The surface that this antibody Fv covered on its target, a DUF3795 domain-containing protein, combined the ends of helices with neighbouring loops. It offered exposed backbone, hydrophobic patches and several charged side chains.

Target sequence: MNTELLAPCGLYCGVCGVYMTSRDNNQKLKDKLANAYGVTPEQIACKGCLSDEKFVYCQACGIRTCVMEKNYEGCHQCKDFPCKLIDDFPVPVGKKVILRSVPARKKLGTEKWVEEEENRYRCPHCSDQLFRGSRRCGSCKELVETD

Starting design: VH: QVQLQESGAELVRPGASVKLSCKASGYTDIDEEMNWVKQRPGQGLEWIGNIDTYTGKTNYNQKFKDKATLTVDKSSNTAYIQLSSPTSEDSAVYYCTRQLIIIVYWGQGTTLTVSA VL: DIQLTQSPALMSASPGEKVTMTCSASSSVSSIYWYQQKPRSSPKPWIYLTSFLVSGVPARFSGSGSGTSYSLTISSMEAEDAATYYCQQWNDYPGTFGGGTKLELK

Predicted starting complex, target first:
Amino acid sequence: MNTELLAPCGLYCGVCGVYMTSRDNNQKLKDKLANAYGVTPEQIACKGCLSDEKFVYCQACGIRTCVMEKNYEGCHQCKDFPCKLIDDFPVPVGKKVILRSVPARKKLGTEKWVEEEENRYRCPHCSDQLFRGSRRCGSCKELVETD
Amino acid sequence: QVQLQESGAELVRPGASVKLSCKASGYTDIDEEMNWVKQRPGQGLEWIGNIDTYTGKTNYNQKFKDKATLTVDKSSNTAYIQLSSPTSEDSAVYYCTRQLIIIVYWGQGTTLTVSA
Amino acid sequence: DIQLTQSPALMSASPGEKVTMTCSASSSVSSIYWYQQKPRSSPKPWIYLTSFLVSGVPARFSGSGSGTSYSLTISSMEAEDAATYYCQQWNDYPGTFGGGTKLELK
Repeated sequence: MNTELLAPCGLYCGVCGVYMTSRDNNQKLKDKLANAYGVTPEQIACKGCLSDEKFVYCQACGIRTCVMEKNYEGCHQCKDFPCKLIDDFPVPVGKKVILRSVPARKKLGTEKWVEEEENRYRCPHCSDQLFRGSRRCGSCKELVETD
Repeated sequence: QVQLQESGAELVRPGASVKLSCKASGYTDIDEEMNWVKQRPGQGLEWIGNIDTYTGKTNYNQKFKDKATLTVDKSSNTAYIQLSSPTSEDSAVYYCTRQLIIIVYWGQGTTLTVSA
Repeated sequence: DIQLTQSPALMSASPGEKVTMTCSASSSVSSIYWYQQKPRSSPKPWIYLTSFLVSGVPARFSGSGSGTSYSLTISSMEAEDAATYYCQQWNDYPGTFGGGTKLELK
């Protein structure tokens, strides 16, 4: 289990499109994601939320900072969840995932939660790994719905 | 790159139905949502509605529900807006937009003039 | 539907002045998008996710806010900043726009 992928906010980085694309050096998907995020393909680079190389939109994260200042591993250990930082999460689809995922990590524990997040983002047609937010499997091209 | 090419300017008489088009290029798949936005001369932006280009599911601003009909032709990667019974109040620039994950791409706009 | 109210509708500023305009939502939203529009041009993406500048947008621009109250700030007005600015929310369908703030060079 790569602990640098354990985003405190519950958006597990192992199923993040930017992380997966960077890990796999997938130039075609880098170009597509760059257009979608309004950045250059070279900026589609990330080694995880808790790593020293983070995607540009993740470099200054108030949720990560809050969790680290409290010496927690994640928001699942905070009695105030969901708090104003979660309520103000700037991407509405991401906020909906956080509200599901943080309680799941609390209930299951981190290792089981990682397994469940990875399984949730698998194509029901061909079992290949999807990234969070995808509407189409990159392998079999079938439409998918994961959230 | 993602490009949106809208149909050319239209001049129509009141009551003559009109259909504007927006073709997505640079990709062969229009599997995201296409939105339509109205802007009257010297006025602000009004969201008309959108269409999921794969399923055909639509959402309309209530103000435009009886005015606009959104459709898509997947084979040509083209989205359409049809305006019923146009009046002078429908004279505007009509933009199509395509939202990806974060960024929103805009077409160049189509000017519709409804003459008396 | 979520209604966005922009204030002021019209304002002017001299070169070098700080400019702040607001966007108020009828119910809480997670973020606001901002667009700049000049005459005879389509709106241009300007700020995404409340505070992230689109590539190429000058650093003098910033966005802030949360819940129902958001703002766009220009730290030091320049002539090229004269334009109409629109806010938009994508929290819920429909992705509604504010009425716009026209910023003129004084």

Every structure and outcome here was computed, so each verdict reflects a prediction rather than an experiment. Binder residues are marked heavy or light and numbered sequentially along each chain; residues without a chain name belong to the target.

At the start, heavy CDR-H3 lay against N35, A36, Y37 and Y57, heavy CDR-H2 reached R135 and L143, and the light chain covered Y57, K84 and the loop around P90. Each mutant was built on the best design so far and compared with it. Replacements came in groups, so none could be judged alone.

The first mutant was heavy I103->L + light L49->I + light F52->I. Heavy I103 had shared a backbone hydrogen bond with A36, light L49 had rested on P90 and V91, and light F52 on Y57. These replacements were predicted to disfavor binding. The complex could not be modelled with confidence, leaving no contacts to explain why such conservative changes did harm.

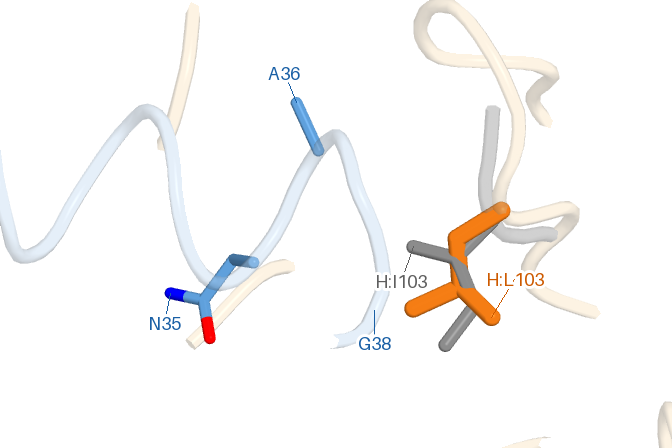
Heavy I103->L near N35, A36 and G38, with the old side chain in gray, the new one in orange and target residues in blue. In every panel, a dashed line is a polar contact in that particular model; a bond that most other predictions lack is treated as absent in the text.

In heavy I101->A + light S30->R + light F52->Y, the original residues had touched A36 and Y37, F89 and P90, and Y57, respectively. With these replacements, predicted engagement was severely impaired. No reliable arrangement emerged, though shrinking heavy I101 plausibly removed hydrophobic surface from the centre of the interface.

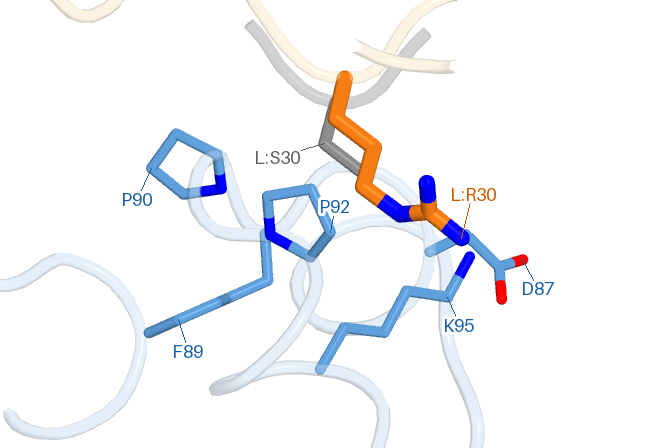
Light S30->R near D87, F89, P90 and K95.

Heavy D52->Q + heavy I103->L + light S31->F altered a salt bridge to R135, the contact with A36 and a hydrogen bond to the P90 backbone. Predicted affinity rose above that of the start, and all three replacements were carried forward. Heavy Q52 only grazed R135, heavy L103 kept the backbone bond and reached G38, and light F31 lay against P90, a pairing that often suits an aromatic ring and a proline. CDR-H1 also joined in, with heavy D29 at R135 and R136 and heavy I30 on F131. This wider footprint may have outweighed the lost salt bridge.

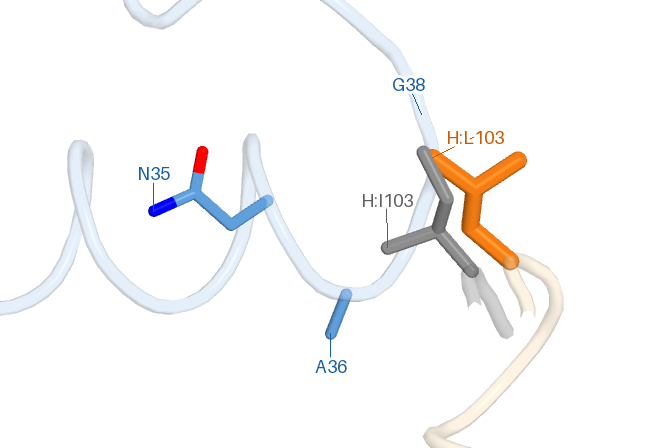
Heavy I103->L beside N35, A36 and G38.

Next came heavy E33->Y + heavy Q52->D + light S30->Y. Heavy E33 had no stable partner, heavy Q52 brushed R135, and light S30 sat against D88. The predicted result was a loss. Heavy D52 recovered its salt bridge and light Y30 hydrogen-bonded to D88, but heavy Y33 found no partner and heavy D29 lost its salt bridge to R136. A pairing gained in one place may have been paid for in another.

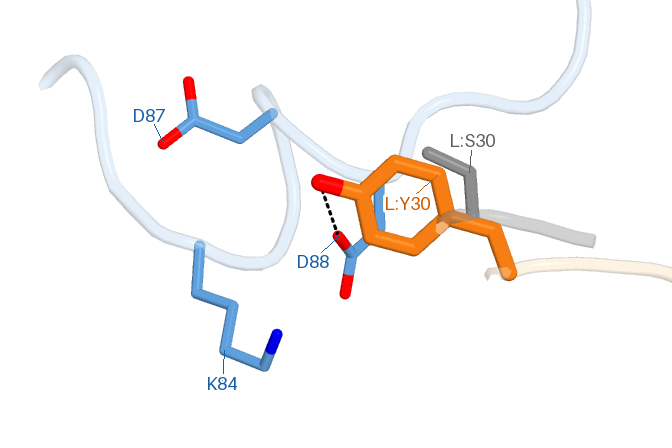
Light S30->Y near K84, D87 and D88.

Heavy I30->D + heavy L103->Y + light F52->L changed the residues facing F131, A36 and G38, and Y57. The combination strongly disfavored predicted binding, and the model found no dependable placement. A carboxylate beside F131, or a bulky ring against the backbone at G38, could each have been costly.

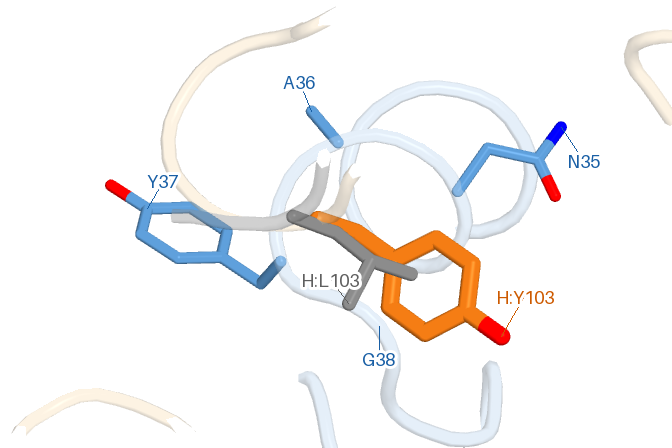
Heavy L103->Y near N35, A36, Y37 and G38.

In heavy D29->Y + heavy I30->E + light F31->V, heavy D29 had formed salt bridges with K32 and R136, heavy I30 had touched F131, and light F31 had covered P90. Engagement was expected to be greatly impaired. The pose was too uncertain to read, but CDR-H1 now had a ring facing basic residues and a charge facing a hydrophobic one, a likely mismatch.

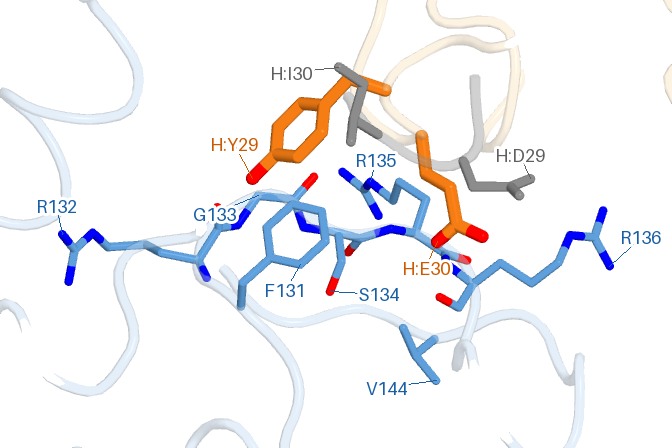
Heavy D29->Y + heavy I30->E, overlaid on the earlier design's pose, near F131, R135 and R136.

Heavy I30->F + light S28->K + light L49->M replaced the partner of F131 and residues that only skimmed K84 and P90. Modelled affinity sank below that of the best design so far. Heavy F30 spread over K32, L33, A36 and F131, and light M49 reached Y57 and P90, while light K28 made no lasting contact. Heavy D29 again lost its bridge to R136, perhaps because the larger neighbour shifted the loop. More contact did not mean a better prediction.

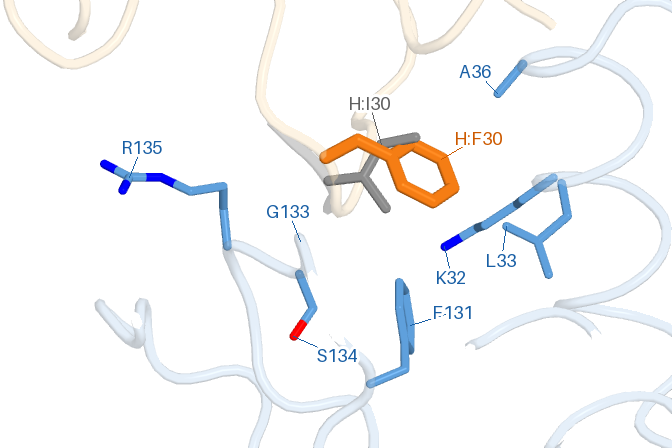
Heavy I30->F among K32, L33, A36 and F131.

In heavy D31->E + heavy Y54->F + heavy L103->P, heavy D31 had bonded to the G133 backbone and paired with R135, heavy Y54 had leaned on R135, and heavy L103 had met A36 and G38. The predicted result was a large gain, and this became the best design so far. Heavy E31 kept the salt bridge, heavy F54 touched both R135 and L143, and heavy V2 reached N35. Heavy P103, lacking an amide hydrogen, gave up the backbone bond but nestled against A36, Y37 and G38. Closer nonpolar fit may have compensated, even though heavy I102 lost its hold on A36 and Y37.

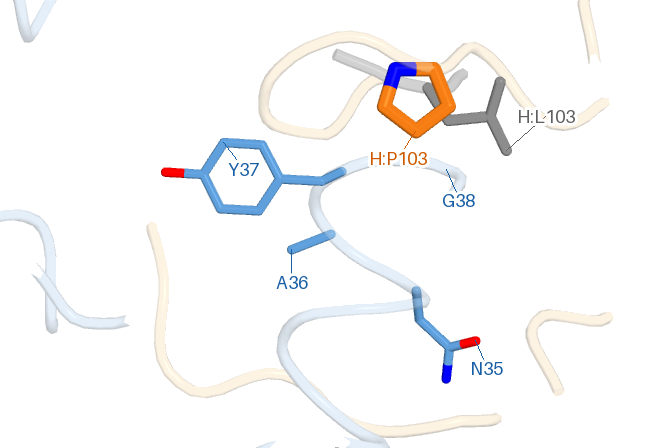
Heavy L103->P beside N35, A36, Y37 and G38.

Heavy L100->Y + heavy P103->S + light F52->E changed residues lying on A36, on the stretch from A36 to G38, and on Y57. These replacements were computed to disfavor binding heavily. Heavy Y100 reached N35, heavy S103 hydrogen-bonded to the backbone of N35, A36 and G38, and light E52 stayed against Y57. However, heavy I101 lost its backbone bond to A36. New polar contacts may not have repaid the cost of stripping water from a hydroxyl and a carboxylate.

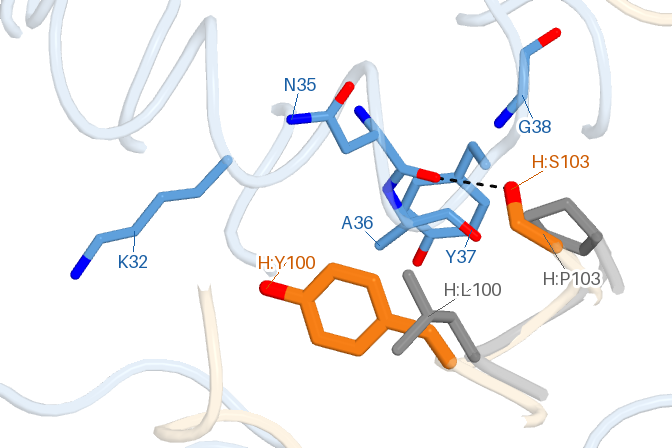
Heavy L100->Y + heavy P103->S near K32, N35, A36, Y37 and G38.

In heavy L100->D + light S28->N + light F31->M, the outgoing residues had rested on A36, brushed K84 and covered P90. Predicted engagement was badly impaired, with no trustworthy structure. Placing a charge against the methyl group of A36 was one plausible cause.

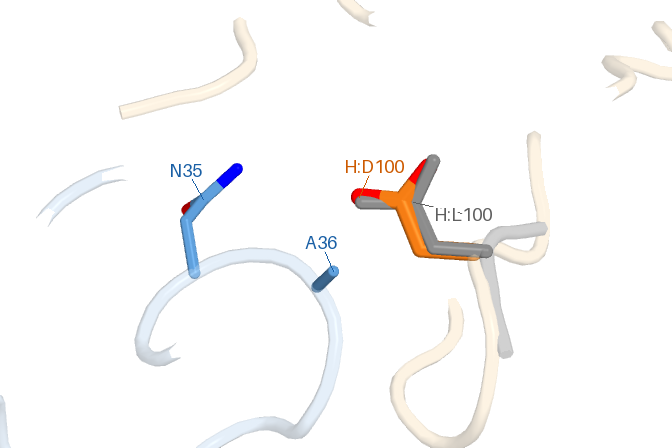
Heavy L100->D near N35 and A36.

Heavy G26->A + heavy I30->L + light L49->G involved a glycine with no steady partner, an isoleucine touching A36 and F131, and a leucine on P90. Expected affinity fell far below that of the best design so far. Heavy A26 remained out of contact, heavy L30 traded A36 for G133, and light G49 left P90, while light S30 lost its hydrogen bond to D88. A looser light-chain fit probably contributed.

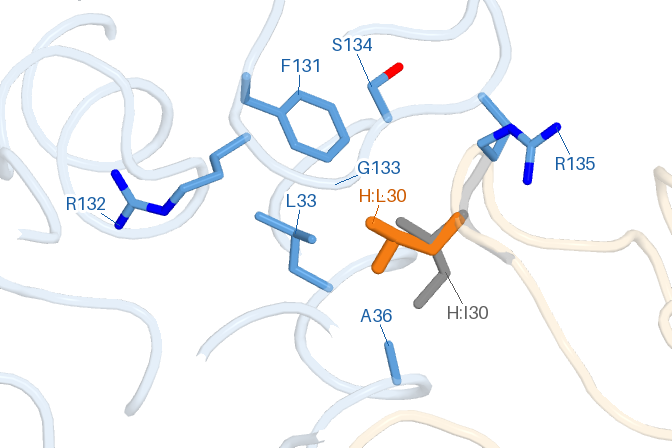
Heavy I30->L near A36, F131 and G133.

In heavy I30->L + heavy F54->W + heavy Y105->F, the old residues had touched A36 and F131, rested on R135 and L143, and hydrogen-bonded to the N35 backbone. The prediction was a large loss. Heavy L30 kept only F131, heavy W54 had no stable contact, and heavy F105, without the hydroxyl, scarcely reached N35. Heavy V2 left N35 too, suggesting that both edges of the heavy-chain footprint had loosened.

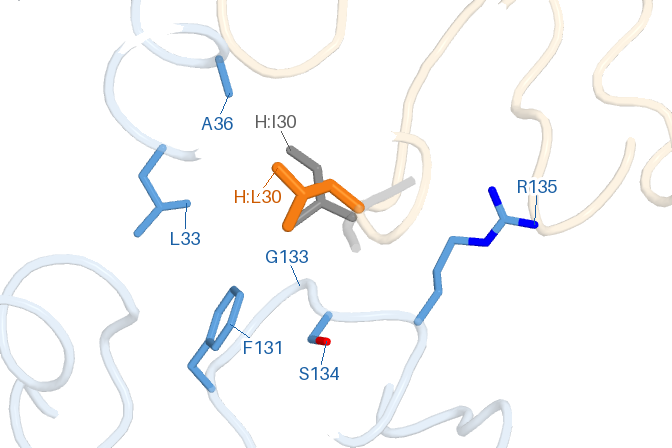
Heavy I30->L near L33, A36 and F131.

Heavy D29->W + heavy I30->N + light S30->Y replaced the partners of K32 and R136, of A36 and F131, and of D88. The set was predicted to disfavor binding strongly, and no convincing complex formed in the model. CDR-H1 had again lost both an acid and a hydrophobic residue, which may explain it.

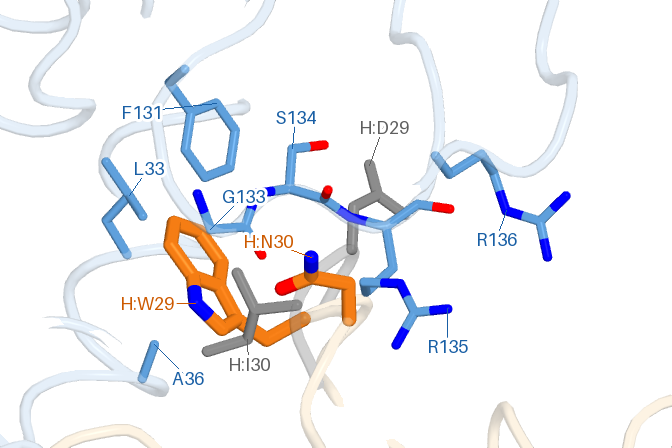
Heavy D29->W + heavy I30->N, overlaid on the earlier design's pose, near A36, F131, R135 and R136.

Light S30->Y + light L49->I + light F52->L altered a hydrogen bond to D88 and contacts with P90 and Y57. Modelled engagement was sharply impaired. Light Y30 touched D88 without bonding to it, light I49 lost P90, and light L52 still met Y57. Leucine probably covered that ring less well than an aromatic partner had.

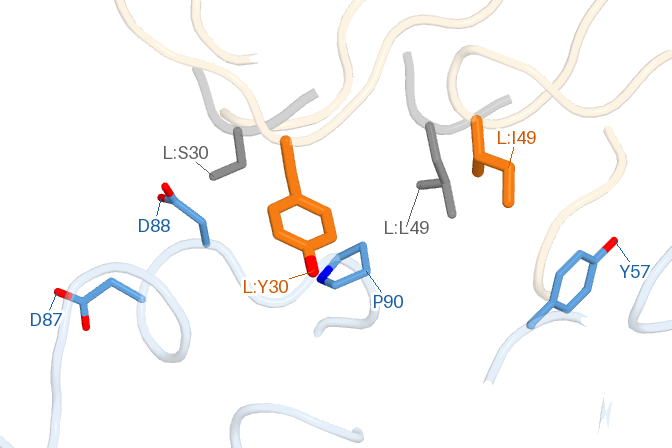
Light S30->Y + light L49->I near Y57, D88 and P90.

Heavy I30->L + heavy Y105->F + light L49->V revisited the residues at A36 and F131, the N35 backbone, and P90. Predicted affinity dropped far below that of the best design so far. Light V49 retained P90, but heavy L30 again left A36 and heavy F105 again lost the hydrogen bond. The repetition suggested that side-chain branching, the hydroxyl or both mattered.

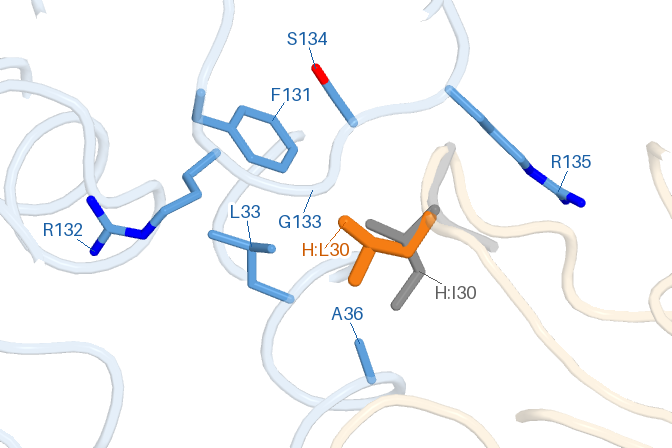
Heavy I30->L beside A36, F131, G133 and R135.

In heavy D29->H + heavy L100->I + light S28->R, the original residues had bridged to K32 and R136, lain on A36, and skimmed K84. The computed outcome was a large loss. Heavy H29 kept hydrogen bonds but no salt bridges, and heavy I100 stayed on A36. Light R28 paired with D88 while bringing its positive charge close to K84. Poorer charge matching on both chains was a likely reason.

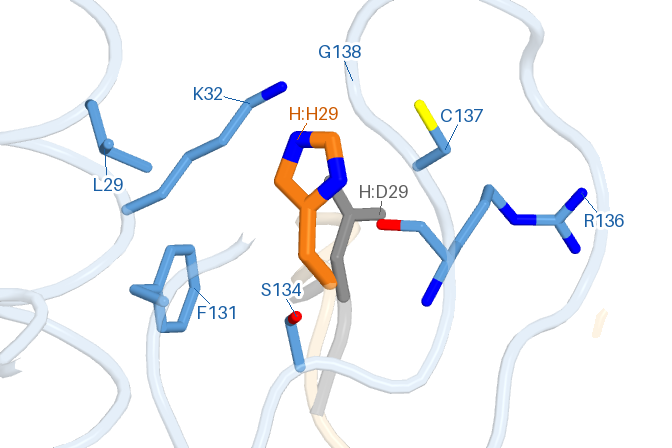
Heavy D29->H near K32, S134 and R136.

Heavy F54->L + heavy P103->A + light F52->Y changed the residues on R135 and L143, on A36 to G38, and on Y57. These replacements were predicted to favor binding and were kept. Heavy L54 and light Y52 retained the same partners. Heavy A103 restored the backbone bond to A36, heavy I102 regained A36 and Y37, and heavy D29 added a backbone bond to R136. Alanine may have combined compactness with the amide hydrogen that proline lacked.

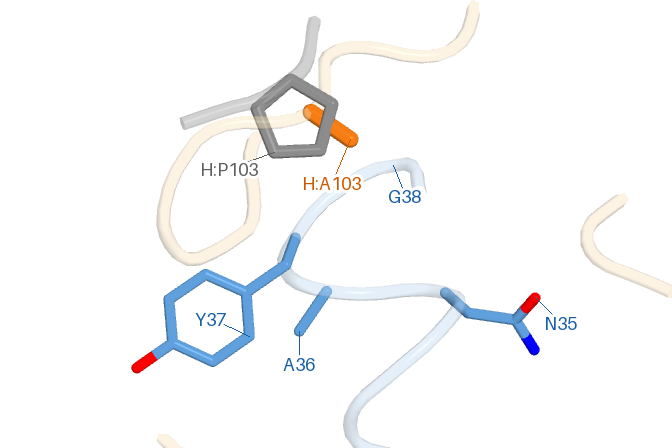
Heavy P103->A beside N35, A36, Y37 and G38.

That mutant was the best overall, with a confidently modelled interface and predicted binding far better than at the start. It carried heavy D31->E + heavy D52->Q + heavy Y54->L + heavy I103->A + light S31->F + light F52->Y.

Final design: VH: QVQLQESGAELVRPGASVKLSCKASGYTDIEEEMNWVKQRPGQGLEWIGNIQTLTGKTNYNQKFKDKATLTVDKSSNTAYIQLSSPTSEDSAVYYCTRQLIIAVYWGQGTTLTVSA VL: DIQLTQSPALMSASPGEKVTMTCSASSSVSFIYWYQQKPRSSPKPWIYLTSYLVSGVPARFSGSGSGTSYSLTISSMEAEDAATYYCQQWNDYPGTFGGGTKLELK

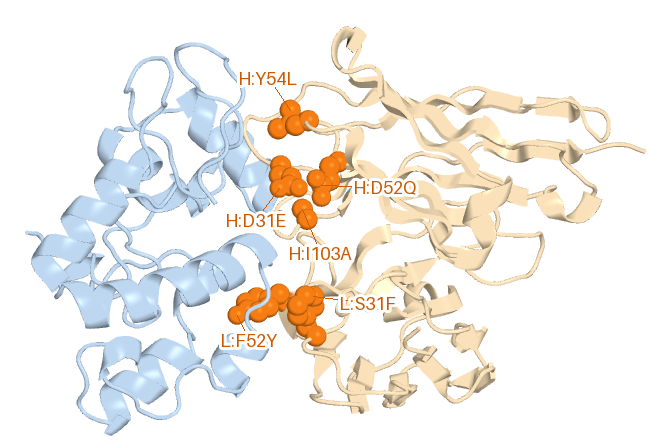
The whole final complex, with the target in pale blue, the binder in pale orange and side chains that differ from the start as orange spheres.

For this target, the predictions favored a hydrophobic CDR-H3 whose backbone bonded to A36: heavy L100, I101 and I102, a compact nonpolar residue at heavy 103, and heavy Y105 with its hydroxyl toward N35. Around the basic loop at R135 and R136, they favored acids at heavy 29 and 31, isoleucine at heavy 30 against F131, and leucine or phenylalanine at heavy 54, while the salt bridge from heavy 52 appeared dispensable. On the light chain, they favored S30 at D88, F31 and L49 over P90, and an aromatic residue at light 52 against Y57. Within the limits of grouped replacements, the changes to avoid were charges facing A36, F131 or Y57, bulky rings at heavy 29 or 103, and added positive charge near K84.